Student: This site on a YhcH/YjgK/YiaL family protein from Bacteroidota mixes hydrophobic side chains with many carboxylates and a few lysines. How does a binder cover the greasy parts without burying charges that have no partner? We have a 67-residue minibinder to consider.

The target sequence is MIFDRIEKINEYGLDLNFIVDDLKQKKFVKGKYNIDEPNFFGIDLEYITKDSKEGIWEAHRKYLDIHIILEGKEIIEIADINEAESTKEYEDDYELFNSIAQHKIYLRPGYFLILFPHEVHKTSVKTDEAIAVKKKVFKKLL

The starting binder is MPEIEEVEVRQISPEAVLVTARVDGEEVELLLGALNWDLVEKVRERDEEEARRLAVEFIREYLERHQ

Co-folded model of the target and the binder:
Amino acid sequence: MIFDRIEKINEYGLDLNFIVDDLKQKKFVKGKYNIDEPNFFGIDLEYITKDSKEGIWEAHRKYLDIHIILEGKEIIEIADINEAESTKEYEDDYELFNSIAQHKIYLRPGYFLILFPHEVHKTSVKTDEAIAVKKKVFKKLL
Amino acid sequence: MPEIEEVEVRQISPEAVLVTARVDGEEVELLLGALNWDLVEKVRERDEEEARRLAVEFIREYLERHQ
């Protein structure tokens, strides 16, 4: 995983300038939108954070996940896929797991989190209280 | 054409839905997310009729790909 300030997003050699360009437009579509199909797309999400026990563990094989919160905050729990138990077979870029958090990332405005296929994660976890979140998730085809 | 019955669609995360059905008497459970956003969107909008119709279409396409 890579967790850093937004200003550093281009320092990791992943060709993510499309994210910088998208953020400059200051648009929030409330859904999926095309950037450069099938290589890049975005999803703009609104939700309420919840208790960790209510969340699901997931991973993706085809796309790199880039999470950027615009409003609110959340905990993202992460574990190595080799330490997780698959509970629902992979289907069209989702697989479900049972796992225990090996890392907890406090994601908030001004930061990004990049998740790779070997990183099982549980998103939308509340910090101390359930709050509204506005988040952009960018997908980059691997 | 297989018989598709008892179709249910449930949101399991902000970006994913779970489709369950009975296909020729057998239980099927399919996970759908960002690559199938039309269905995810209808579930989030609580348009149950359209979500069910889209789920049936997805199941048919899935079955055709696995023949």

Tutor: Every structure and binding outcome here is a computer prediction, with no measurement behind it. The binder starts with its strands and loops against the target's Phe41, Leu45, Ile56, Tyr94 and Leu96, and both of its helices also reach the target. Each trial makes one substitution in the running best and is compared with that design.

Student: The first trial changes phenylalanine 58 to lysine in the binder's second helix, where the ring only grazes the target's Glu91. What happens?

Tutor: It scores above the start and becomes the running best. Lys58 has no lasting contact with the target, so the contacts don't explain the gain, though a positive charge may suit the acidic loop nearby.

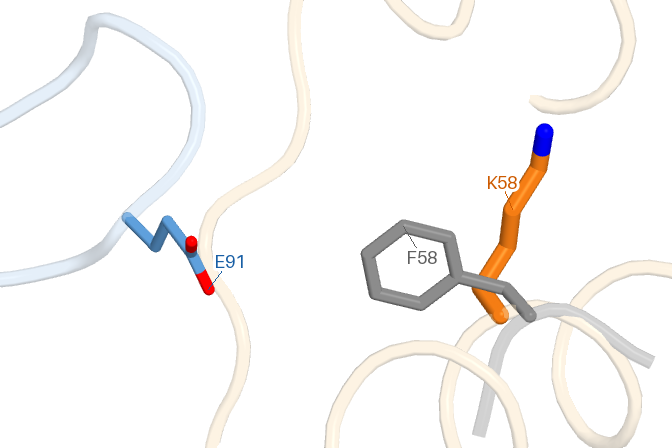
Binder phenylalanine 58 to lysine near target Glu91, with the old side chain gray, the new one orange and the target's residues blue. The close-ups each come from a single predicted structure, whose polar contacts are dashed; the text goes by what most predictions agree on, which may be fewer bonds.

Student: Binder Glu29, in the third strand, rests against the target's Lys88. What about glutamate 29 to threonine?

Tutor: The result is about level, so glutamate stays. Thr29 still lies against Lys88 and makes a backbone hydrogen bond to it, which suggests that the negative charge is dispensable.

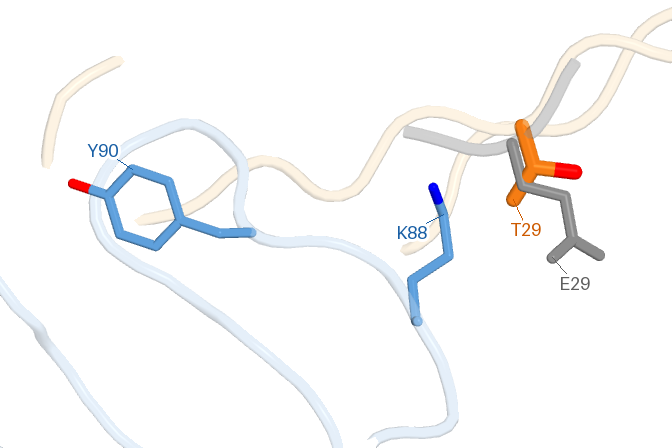
Binder glutamate 29 to threonine, with target Lys88 and Tyr90.

Student: And histidine 66 to asparagine? That histidine, in the binder's second helix, has no regular partner on the target.

Tutor: It scores about the same and is not kept. Asn66 finds no partner either, so this exchange of polar groups probably matters little to the interface.

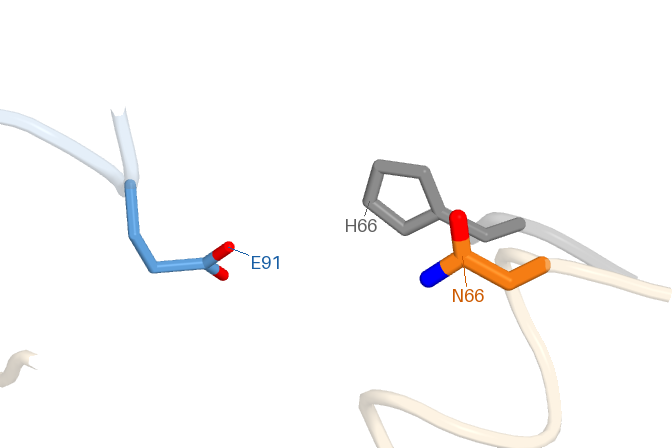
Binder histidine 66 to asparagine, with target Glu91.

Student: Glu15, in a binder loop, sits close to the like charges of target Glu58 and Asp65. How does glutamate 15 to methionine fare?

Tutor: It is computed to be neutral, and glutamate remains. Methionine removes the like-charge pairing and touches target Leu45 and Val137, but binder Pro14 loses its contact with Leu45. The gains and losses may cancel.

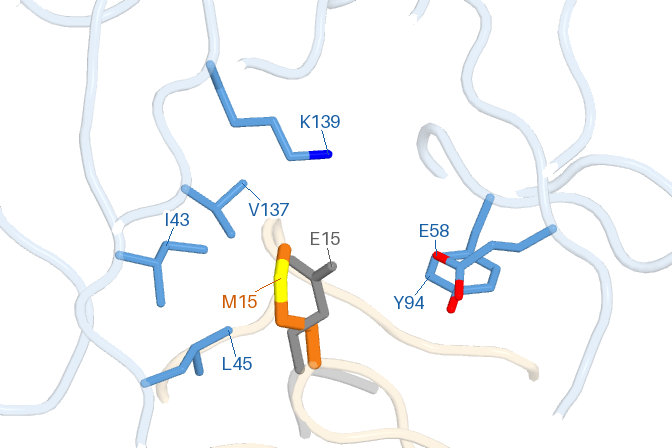
Binder glutamate 15 to methionine, with target Leu45, Glu58, Val137 and Lys139.

Student: In another binder loop, Ala34 touches target Phe41 and has a backbone hydrogen bond to target Lys32. What does alanine 34 to threonine do?

Tutor: It scores level with the running best, which stands. Threonine keeps both contacts and also reaches target Ile43. There seems to be room for a small branched side chain, without an evident reward.

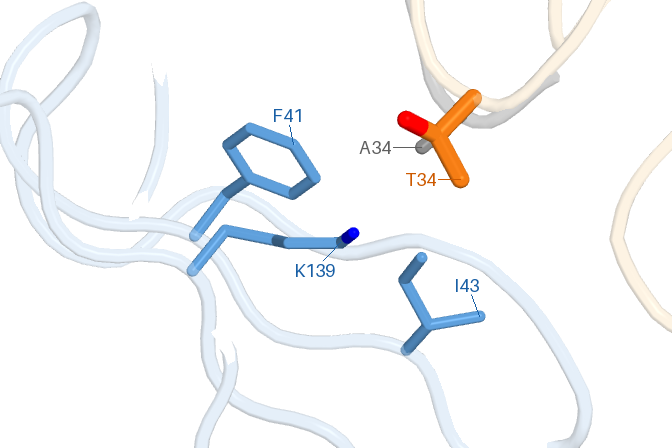
Binder alanine 34 to threonine, with target Phe41, Ile43 and Lys139.

Student: Back at the binder residue that leans on target Lys88, what comes of glutamate 29 to aspartate?

Tutor: No real change is predicted, so it is set aside. The shorter Asp29 has a backbone hydrogen bond to Lys88 but no longer packs against it. With threonine also tolerated, this side chain appears to contribute little.

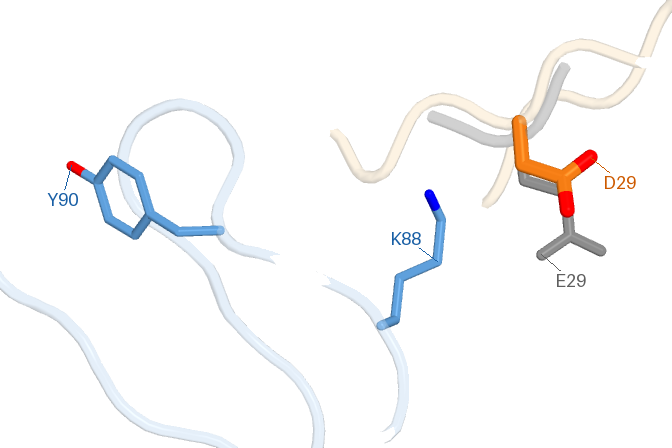
Binder glutamate 29 to aspartate, with target Lys88 and Tyr90.

Student: Ile12, in the binder's first strand, lies against target Ile56. How does isoleucine 12 to leucine compare?

Tutor: The two score alike, and leucine is not adopted. It meets Ile56 too, as one might expect of an equally large hydrophobic side chain that branches at a different carbon.

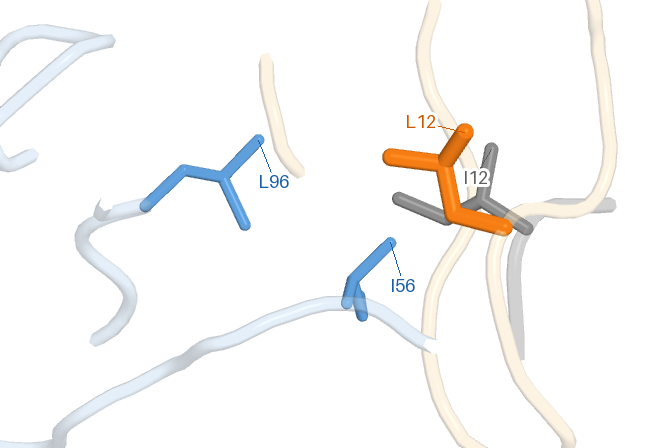
Binder isoleucine 12 to leucine, with target Ile56 and Leu96.

Student: And isoleucine 12 to valine, at that same contact with target Ile56?

Tutor: That substitution is computed to be favorable and is carried forward. Val12 keeps the contact and adds a backbone hydrogen bond to target Lys50. Binder Pro14, Leu31 and Ala34 gain contacts with target Ser124, Ile56 and Tyr94, respectively. Being a carbon smaller than isoleucine or leucine, valine may let the binder settle more closely.

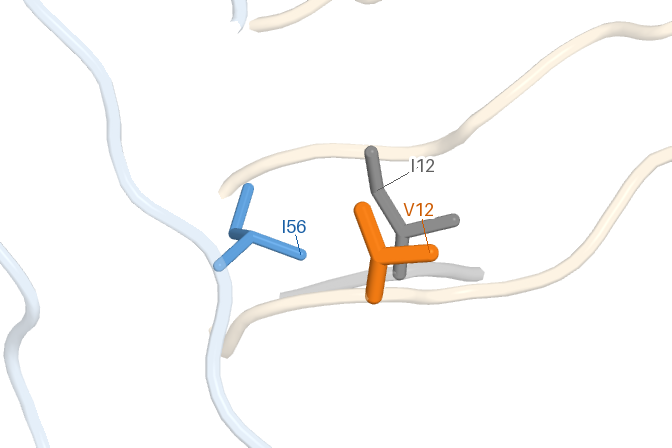
Binder isoleucine 12 to valine, with target Ile56.

Student: Leu31, in the binder's third strand, now touches target Ile56, Tyr94 and Leu96. What follows from leucine 31 to alanine?

Tutor: It scores above the running best and replaces it. Alanine still reaches Tyr94 and Leu96. Binder Ser13 and His66 gain hydrogen bonds to target Glu58 and Glu89, respectively, and binder Leu30 meets target Glu91. Some contacts go, including binder Val12 on target Ile56 and the hydrogen bond from binder Glu15 to target Tyr94. Less bulk plausibly allows a better overall seating.

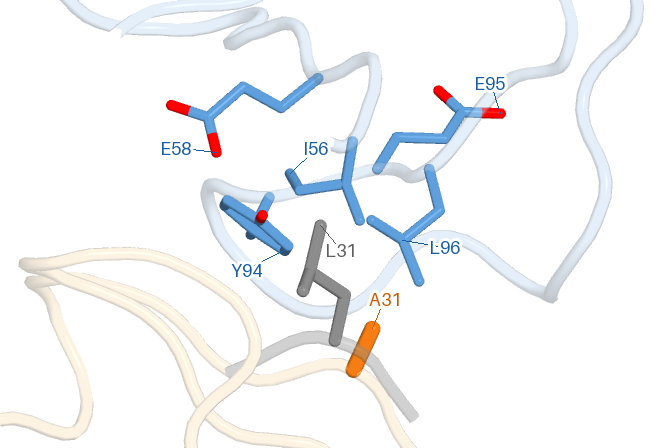
Binder leucine 31 to alanine, with target Ile56, Tyr94 and Leu96.

Student: The binder's loop residue Leu35 lies among target Phe41, Tyr63, Asp92 and Asp93. What about leucine 35 to proline?

Tutor: This variant scores far below the running best and is dropped. Proline keeps the two aspartate contacts but loses both aromatic rings. Leucine's hydrophobic reach probably matters, and proline may also constrain the loop's backbone.

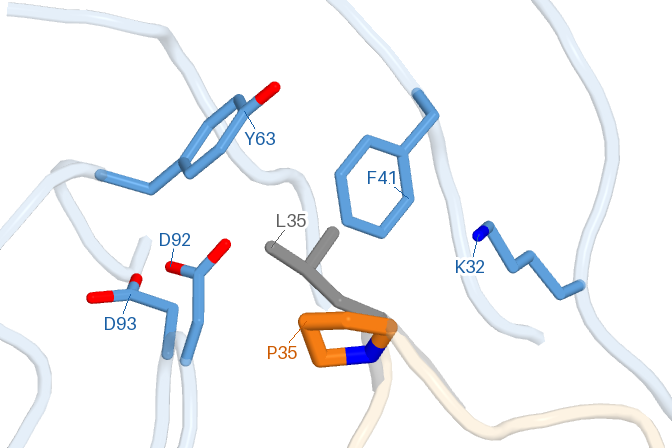
Binder leucine 35 to proline, with target Phe41, Tyr63, Asp92 and Asp93.

Student: Binder Glu15 is still near target Glu58 and Asp65, and at this stage forms a salt bridge with target Lys139. How does glutamate 15 to arginine turn out?

Tutor: It is computed to be strongly unfavorable, so glutamate stays. The binder cannot be placed reliably, leaving no new contacts to interpret. Since uncharged methionine is tolerated in an earlier design, losing the acid is unlikely to be the whole cause. A long, positive side chain may fit poorly beside Lys139.

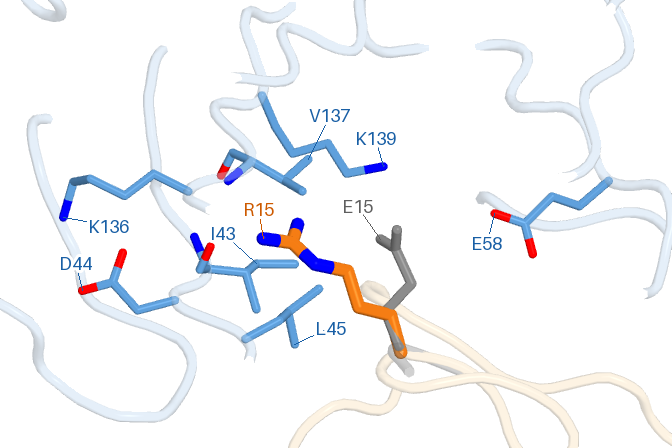
Binder glutamate 15 to arginine, overlaid on the earlier design's pose, with target Leu45, Glu58, Val137 and Lys139.

Student: What of alanine 34 to methionine? The binder's alanine still has its contact with target Phe41 and its backbone bond to target Lys32.

Tutor: Methionine scores far below alanine and is discarded. It keeps the backbone bond but trades Phe41 for target Ile43, Val137 and Lys139. Meanwhile binder Ser13, Pro14 and Glu15 lose their respective links to target Glu58, Leu45 and Lys139. Given that threonine fits, the likely trouble is length, with methionine displacing the neighboring binder loop.

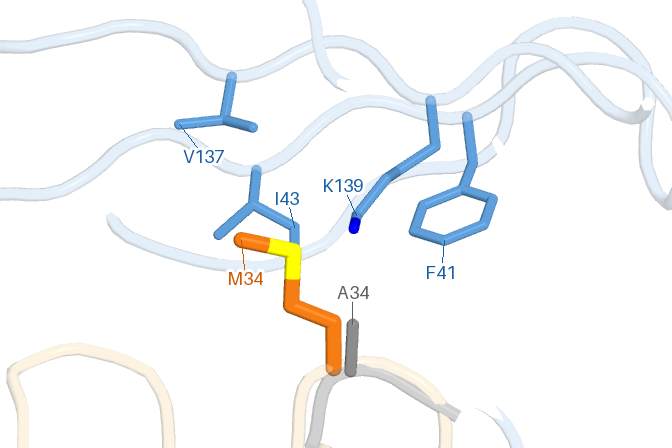
Binder alanine 34 to methionine, with target Phe41, Ile43, Val137 and Lys139.

Student: Tyr62, in the binder's second helix, touches target Glu89 and Glu91 and hydrogen bonds to Glu89. What does tyrosine 62 to lysine bring?

Tutor: The substitution is computed to be favorable and joins the running best. Lys62 forms salt bridges with both glutamates. Binder Lys58 now pairs with Glu91 too, and binder Asn36 bonds to target Asp92, although binder Ser13 and His66 lose their hydrogen bonds. A flexible, positive side chain probably complements this acidic loop better than a neutral ring.

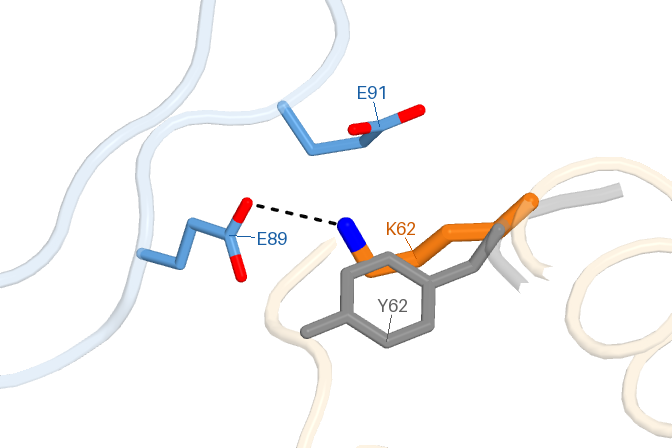
Binder tyrosine 62 to lysine, with target Glu89 and Glu91.

Student: From the binder's first helix, Arg44 hydrogen bonds to the backbone of target Glu46. How about arginine 44 to threonine?

Tutor: It comes out about even, and arginine is retained. Threonine makes no persistent target contact, so that hydrogen bond seems to be worth little by itself.

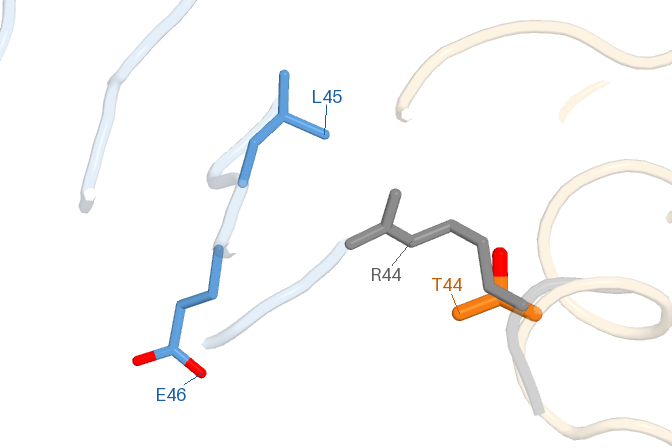
Binder arginine 44 to threonine, with target Leu45 and Glu46.

Student: In the same helix, binder Trp37 covers target Gly31, Lys32, Ile43 and Leu45. What happens with tryptophan 37 to leucine?

Tutor: It scores far below the running best, which keeps its tryptophan. Leucine touches the first three residues but misses Leu45. Binder Ala34 and Arg44 lose their hydrogen bonds to the target, and binder Leu35 leaves target Tyr63. The broad indole ring may both cover this patch and hold its neighbors in position.

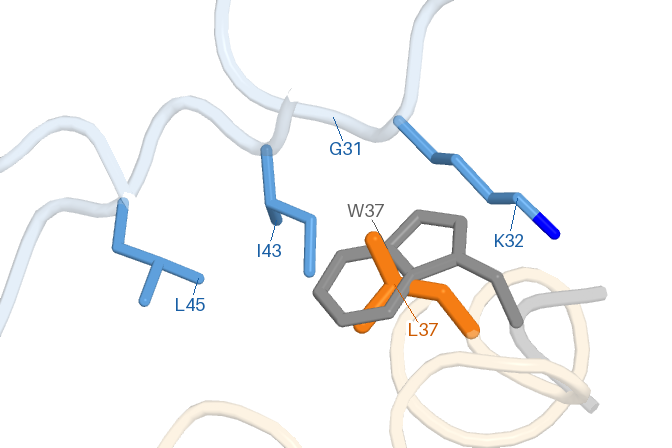
Binder tryptophan 37 to leucine, with target Gly31, Lys32, Ile43 and Leu45.

Student: Arg65, in the binder's second helix, has a salt bridge with target Glu91. What is the effect of arginine 65 to asparagine?

Tutor: The prediction is essentially unchanged, and arginine stays. Asn65 has no stable hold on the target, but binder Lys58 and Lys62 already pair with Glu91, which may make a third positive partner redundant.

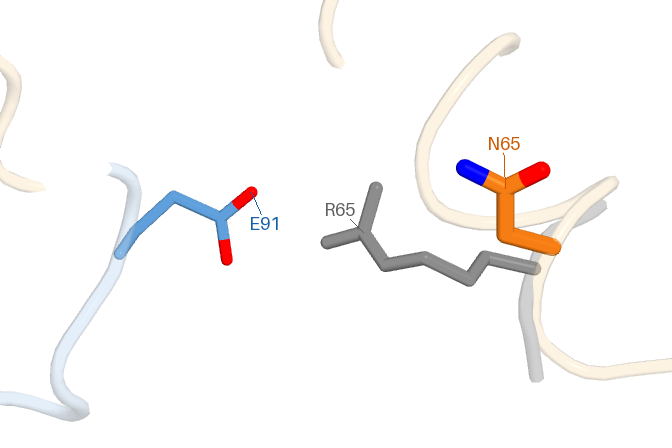
Binder arginine 65 to asparagine, with target Glu91.

Student: And tryptophan 37 to glutamate, where the binder's ring spans target Gly31, Lys32, Ile43 and Leu45?

Tutor: That is computed to be unfavorable and is not kept. Glu37 touches only Lys32, binder Pro14 loses target Leu45, and binder Arg44 loses its hydrogen bond. Loss of the ring's coverage is again the likely cause, though the contacts don't explain why glutamate costs less than leucine.

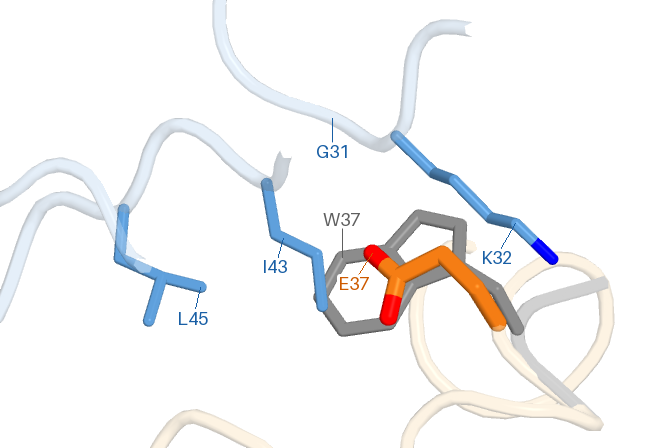
Binder tryptophan 37 to glutamate, with target Gly31, Lys32, Ile43 and Leu45.

Student: Which design ranks highest overall?

Tutor: The one combining phenylalanine 58 to lysine, isoleucine 12 to valine, leucine 31 to alanine and tyrosine 62 to lysine. It scores far above the start, and its interface is predicted with confidence.

Its sequence is MPEIEEVEVRQVSPEAVLVTARVDGEEVELALGALNWDLVEKVRERDEEEARRLAVEKIREKLERHQ

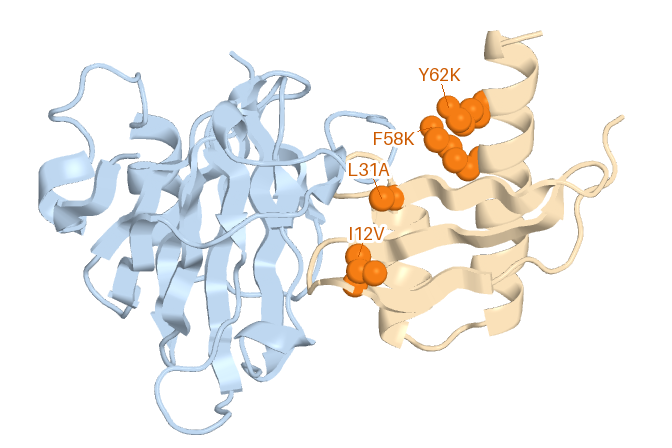
The whole final complex, with the target pale blue, the binder pale orange and the side chains that differ from the start as orange spheres.

Student: So what does this target want from a binder?

Tutor: The predictions favor two hydrophobic anchors on the binder: Trp37 spread over target Gly31, Lys32, Ile43 and Leu45, and Leu35 reaching target Phe41 and Tyr63. Elsewhere on that face they favor small side chains, with valine at binder position 12, alanine at 31 against target Tyr94 and Leu96, and alanine or threonine at 34. For the target's acidic loop of Glu89, Glu91 and Asp92, they favor lysines at binder positions 58 and 62.

Binder positions 29, 44, 65 and 66 tolerate the polar replacements tried, and position 15 accepts glutamate or methionine. To preserve predicted binding, avoid arginine at 15, a long side chain such as methionine at 34, proline at 35, and giving up the large ring at 37.